Antibody Fv against a Pseudonocardiaceae acyl carrier protein

The starting design is an antibody Fv that sits on an acidic stretch of short helices and loops in an acyl carrier protein from Pseudonocardiaceae. All structures and effects described here come from computation, and none from experiment.

Target sequence: MSTIKDRLAELLHDDFGIPRAELAANGTFEELDVDSLVLVELALKIKKEWGVLLAEGELEPTHTLDDAAALVGARAKGVAV

Starting design: VH: QVQLQESGPGLVAPSQSLSITCTVSGFSLTSSKVNWVRQPPGKGLEWLGMIWRAGSTTYNSALKSRLSISKDNSKSQVFLKMNSLHTDDTARYYCARNHQNRLDYWGQGTTLTVSS VL: DIVLTQSPASLSASVGETVTITCRASGNINKRLAWYQQKQGKSPQLLVYYADKLADGVPSRFSGSGSGTQYSLKINSLQPDDFGSYYCQHALGGIATFGGGTKLEIK

Residues are numbered sequentially along each chain, not by an antibody numbering scheme. Binder residues are marked VH or VL, and unmarked residues belong to the target.

CDR-H2 gathers around target E22. VH W52 lies against I18, P19 and E22, the backbone from VH R53 to VH S56 hydrogen-bonds to E22, and VH R53 also reaches E31. VH K33 forms a salt bridge with D33, while VH Q100 meets D33 and D35. On the other chain, VL R32 pairs with E41, VL Y50 rests on D35, and VL L92 and VL G93 contact F16. Each mutant is built on the best design so far, called the reference, and compared with it.

VH Q100->L changes a CDR-H3 residue that packs on target D35 and hydrogen-bonds through its backbone to D33. The mutation is predicted to spare affinity for the target. Leucine keeps the backbone bond and lies against E30, D33 and D35, so the glutamine amide seems dispensable. The reference keeps glutamine.

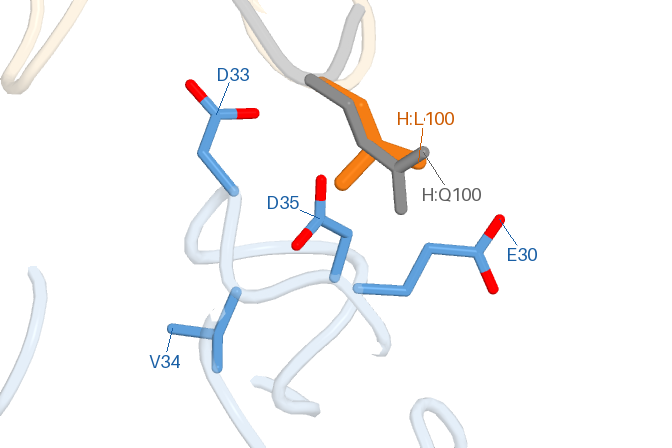
VH Q100->L beside target E30, D33, V34 and D35, with the old side chain in gray, the new one in orange and the target's residues in blue. These views use one predicted model apiece and draw its polar contacts as dashes; the text counts only contacts that most of the models share.

VL Y50->G removes the CDR-L2 ring that rests on target D35. Introduced into the binder, it gives a predicted affinity that is conserved. Glycine makes no lasting contact, and both the backbone bond from VH R53 to E22 and the packing of VH Q100 on D35 disappear. The ring apparently contributes little in this design, and the reference is unchanged.

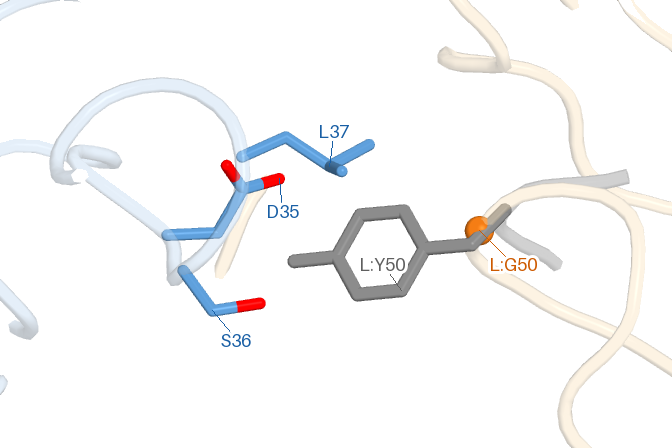
VL Y50->G with target D35, S36 and L37.

VH W52->L puts a smaller aliphatic side chain in place of the CDR-H2 tryptophan covering target I18, P19 and E22. Bearing this substitution, the binder is predicted to bind much less strongly. The mutant cannot be placed reliably on the target, so its contacts are unknown. Leucine probably cannot cover the nonpolar patch as the broad indole does, and tryptophan stays.

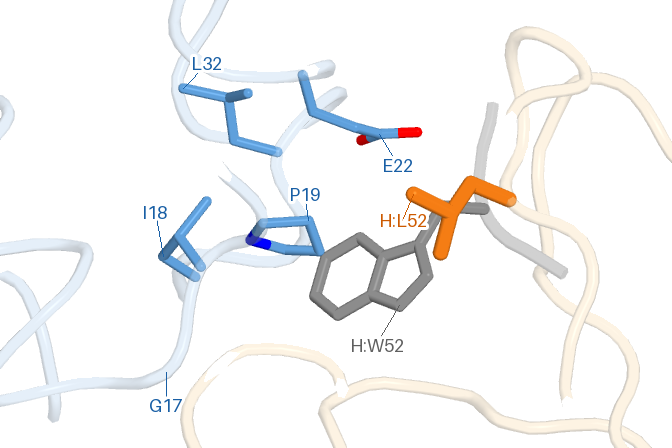
VH W52->L with target G17, I18, P19, E22 and L32.

VH K33->N replaces the CDR-H1 lysine that packs on target D33 and forms a salt bridge with it. Relative to the reference, it makes the modelled interaction stronger. Asparagine only grazes E31 and D33, and VH R53 loses its backbone bond to E22. However, VH W52 now packs on D33, VH N98 hydrogen-bonds to D33, and VH N101 hydrogen-bonds to D35. The shorter side chain may let these neighbours settle against the acidic loop, outweighing the lost charge pair. This mutant becomes the reference.

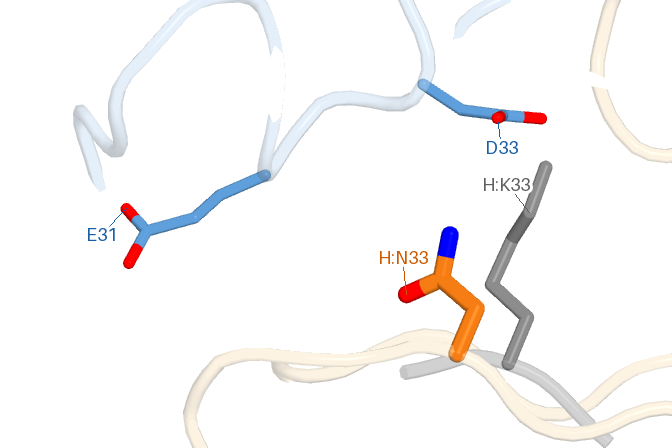
VH K33->N with target E31 and D33.

VH A54->H enlarges a CDR-H2 residue that touches target E22 and bonds to it through the backbone. After this substitution, the binder is expected to lose affinity relative to the reference. Histidine keeps the backbone bond, adds a hydrogen bond to E22 and reaches A25. These contacts do not explain the loss, though the ring may be awkward in so tight a turn. Alanine is retained.

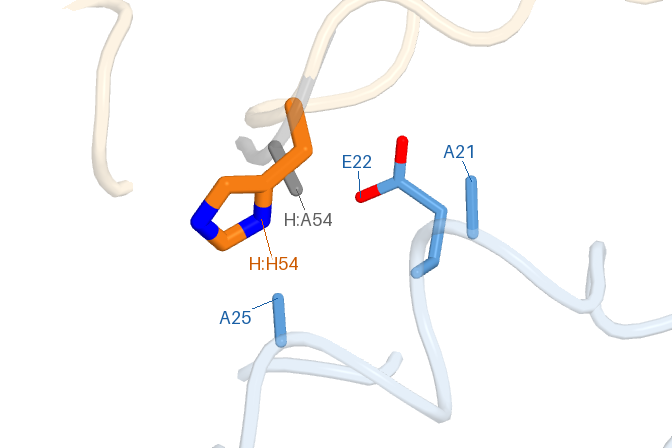
VH A54->H with target A21, E22 and A25.

VH R53->N and VL L92->W are made together. In the reference, the CDR-H2 arginine packs on target E31 and the CDR-L3 leucine on F16. The pair is predicted to compromise affinity. VH N53 hydrogen-bonds to E22 and to the backbone of E31, VL W92 touches F16 and V38, and VH N101 gains a bond to the backbone of D33. Meanwhile the backbone-to-backbone bond between VL G93 and F16 is lost. The larger ring may displace CDR-L3, but the two effects cannot be separated, and neither substitution is kept.

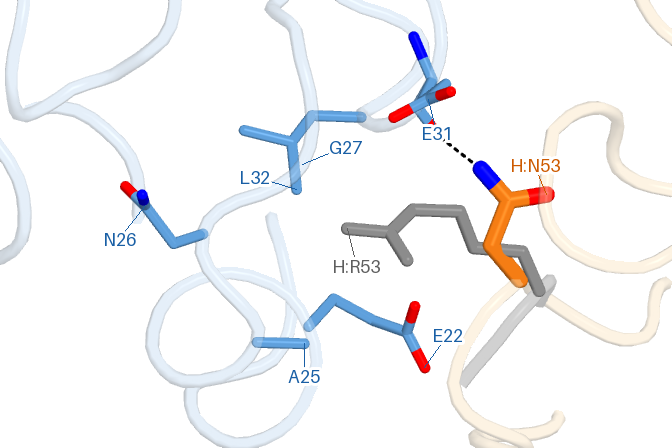
VH R53->N with target E22, A25, N26, G27, E31 and L32.

VL Y50->W enlarges the ring that, in the current reference, lies on target D35 and L37. The resulting computed affinity is about the same. Tryptophan hydrogen-bonds to D35 and packs along D35, S36 and L37. Since neither removing nor enlarging the ring matters much, the position appears tolerant. Tyrosine remains.

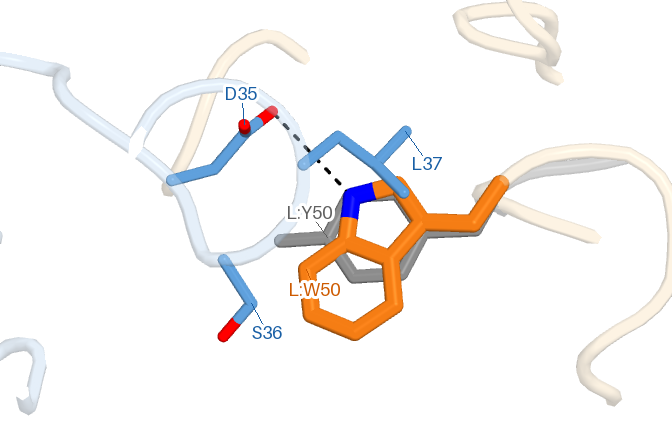
VL Y50->W with target D35, S36 and L37.

VH S31->T adds a methyl group to a CDR-H1 serine that only brushes target E31. With this substitution, the binder is predicted to bind with essentially unchanged strength. Threonine does pack on E31, but a small contact at the rim probably buries too little surface to matter. It is not carried forward.

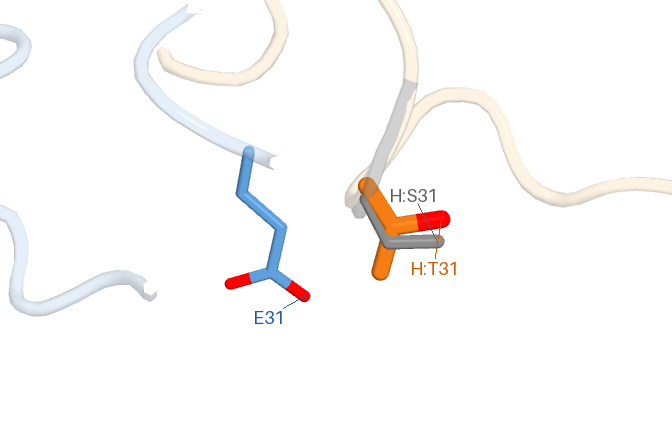
VH S31->T with target E31.

VH W52->Y exchanges one aromatic residue for another, where tryptophan now touches target I18, P19, E22 and D33. Compared with the reference, the predicted interaction is weaker. Tyrosine holds P19 and E22 but no longer reaches I18 or D33. VH A54 also stops packing on E22, although VH R53 gains a bond to the backbone of A25. Taken with the leucine mutant, this suggests that the site needs the full breadth of the indole, so tryptophan stays.

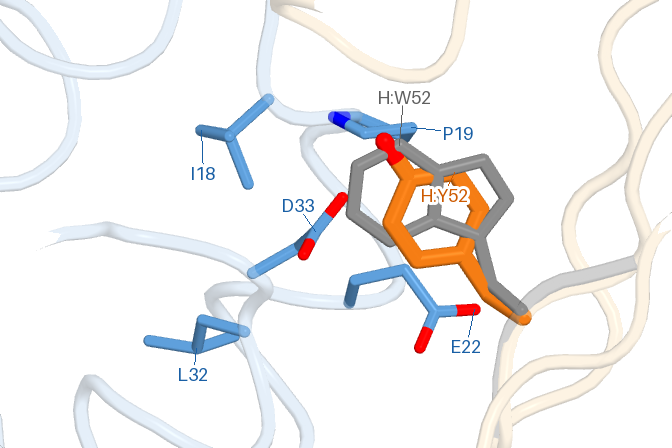
VH W52->Y with target I18, P19, E22, L32 and D33.

VH R53->H and VH S56->G alter CDR-H2 together. The arginine packs on target E31, while the serine packs on P19 and E22 and bonds to E22 through both backbone and hydroxyl. The double mutant is expected to show a loss in affinity. VH H53 still lies on E31, but VH G56 keeps only the backbone bond. VH A54 loses its packing on E22 and VH G55 its bond to it, whereas VH N33 gains a bond to the backbone of E31 and VH W52 reaches L32. A looser hold on E22 is a plausible cause, though neither substitution is tested alone. Both are dropped.

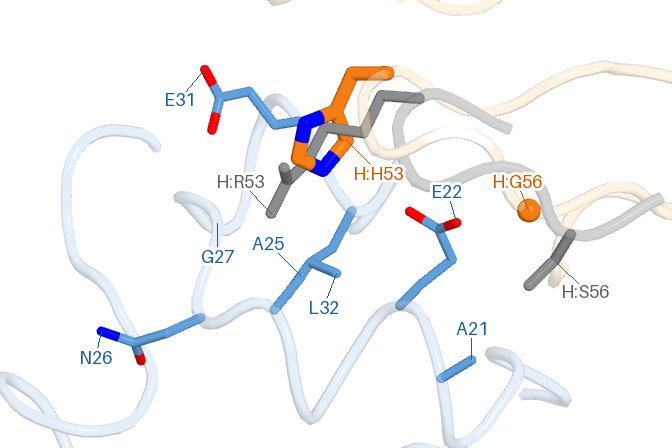
VH R53->H, from the mutant that also carries VH S56->G, with target A21, E22, A25, N26, G27, E31 and L32.

VH S56->R puts a long, positive side chain in place of the same serine, next to target P19 and E22. The mutation is predicted to compromise affinity severely, and no dependable bound arrangement emerges. Although its charge complements the glutamate, arginine probably does not fit where the small hydroxyl does. The reference keeps serine.

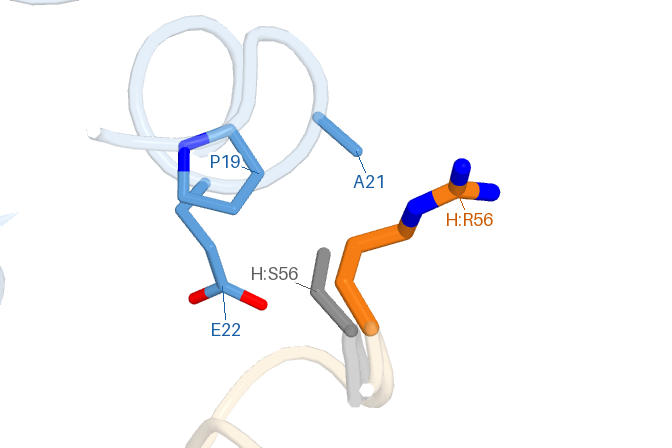
VH S56->R with target P19, A21 and E22.

VH A54->V adds a compact branch to the alanine that packs and bonds against target E22. In the binder, it gives a modelled affinity that is conserved. Valine keeps the backbone bond and packs on E22 and A25. The turn seems to accept a modest increase in size without benefiting from it, and alanine remains.

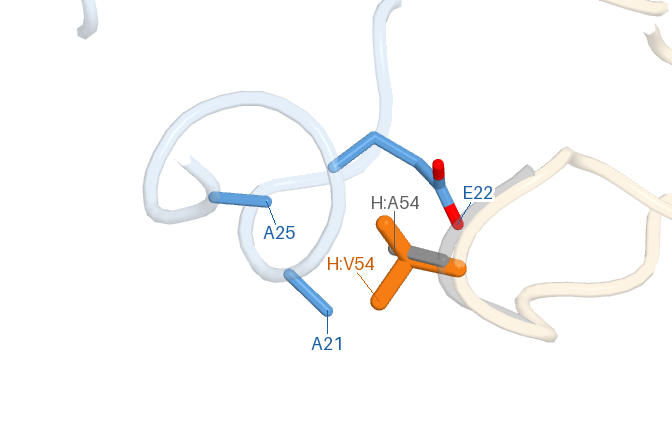
VH A54->V with target A21, E22 and A25.

VH A54->K is combined with VL R32->N. The alanine sits on target E22, and the CDR-L1 arginine packs on L37 and forms a salt bridge with E41. Bearing both substitutions, the binder is predicted to bind far less strongly. VH K54 keeps the backbone bond and touches E22 and A25, but forms no salt bridge. VL N32 only skims D35 and L37, and VH N101 loses its bond to D35. Lysine may suit the turn poorly, as histidine seems to, but the loss cannot be assigned to either change. Neither is kept.

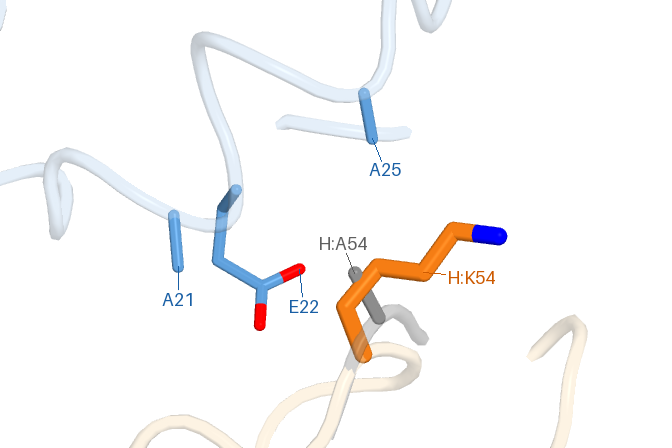
VH A54->K with target A21, E22 and A25.

VH R53->F places an aromatic ring where arginine packs only on target E31. Relative to the reference, it makes the predicted interaction stronger. Phenylalanine lies against E22, A25, G27, E31 and L32. In addition, VH N33 bonds to the backbone of E31 and VH W52 packs on L32. The ring likely fills a shallow, partly nonpolar hollow between the acidic residues, which asparagine and histidine do not span in their double mutants. This mutant becomes the reference.

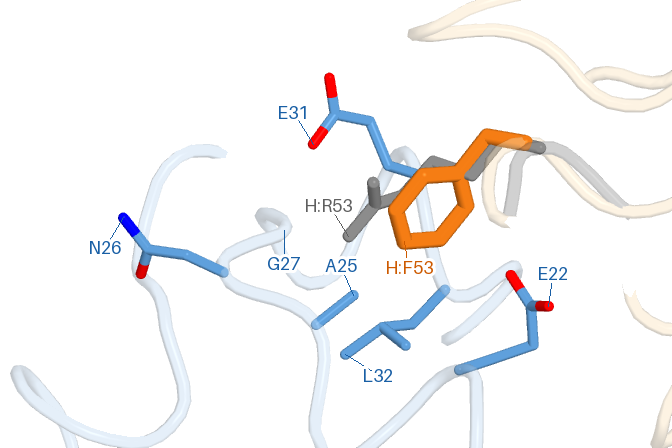
VH R53->F with target E22, A25, N26, G27, E31 and L32.

VH Q100->L returns, now with VL R32->G. The glutamine packs on target D35 and bonds through its backbone to D33, and the arginine contacts L37 and pairs with E41. After both substitutions, the binder is expected to gain affinity over the reference. VH L100 keeps the backbone bond and packs on E30 and D35, VL G32 scarcely reaches L37, and VH N101 gains a bond to the backbone of D33. Removing the arginine may give CDR-H3 room to settle. However, leucine alone is neutral only in an earlier background and glycine is never tested alone, so the credit belongs to the pair. Both are carried forward.

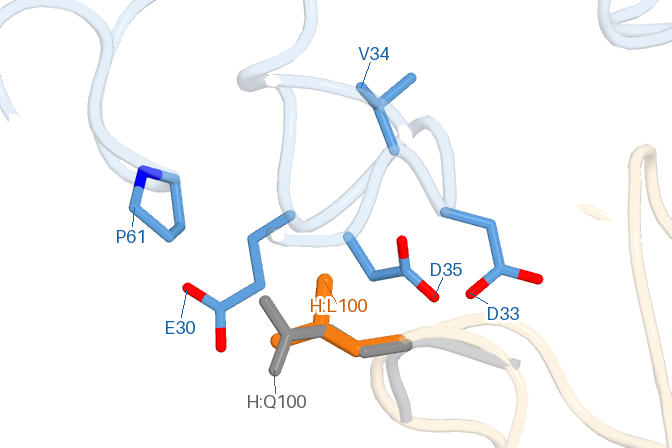
VH Q100->L with target E30, D33, V34, D35 and P61.

The best design overall carries VH K33->N, VH R53->F, VH Q100->L and VL R32->G. Its predicted binding is far better than that of the starting design, and its interface is modelled with confidence.

Final design: VH: QVQLQESGPGLVAPSQSLSITCTVSGFSLTSSNVNWVRQPPGKGLEWLGMIWFAGSTTYNSALKSRLSISKDNSKSQVFLKMNSLHTDDTARYYCARNHLNRLDYWGQGTTLTVSS VL: DIVLTQSPASLSASVGETVTITCRASGNINKGLAWYQQKQGKSPQLLVYYADKLADGVPSRFSGSGSGTQYSLKINSLQPDDFGSYYCQHALGGIATFGGGTKLEIK

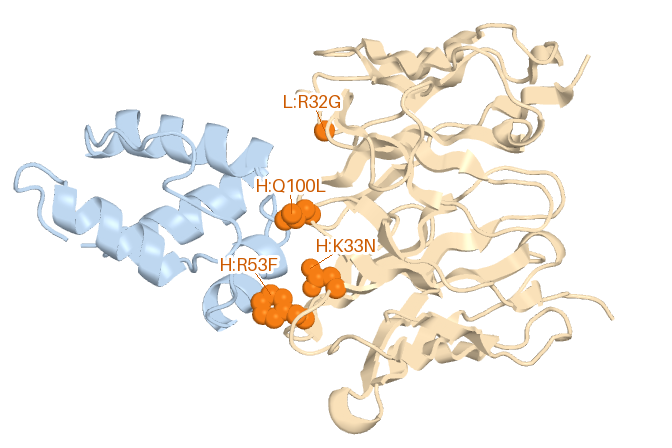
The whole final complex, with the target in pale blue, the binder in pale orange and the side chains that differ from the start as orange spheres.

The predictions favor an interface carried by CDR-H2, with tryptophan at VH 52 across target I18, P19, E22, L32 and D33, and phenylalanine at VH 53 against A25, G27, E31 and L32. The turn around E22 does best with small residues: alanine or valine at VH 54 and serine at VH 56, flanking the glycine at VH 55. Asparagine is preferred to lysine at VH 33, with the neutral amides of VH N98 and VH N101 bonding to D33 and D35. Leucine at VH 100 is favored together with glycine at VL 32. VL L92 and VL G93 maintain the contact with F16, while VH 31 and VL 50 tolerate the changes tried.

The predictions argue against a smaller side chain at VH 52 and against bulky residues at VH 54 or VH 56. They also give no support to adding positive charge simply because the target is acidic. Both starting salt bridges are absent from the best design, which relies on close aromatic packing and neutral hydrogen-bond donors.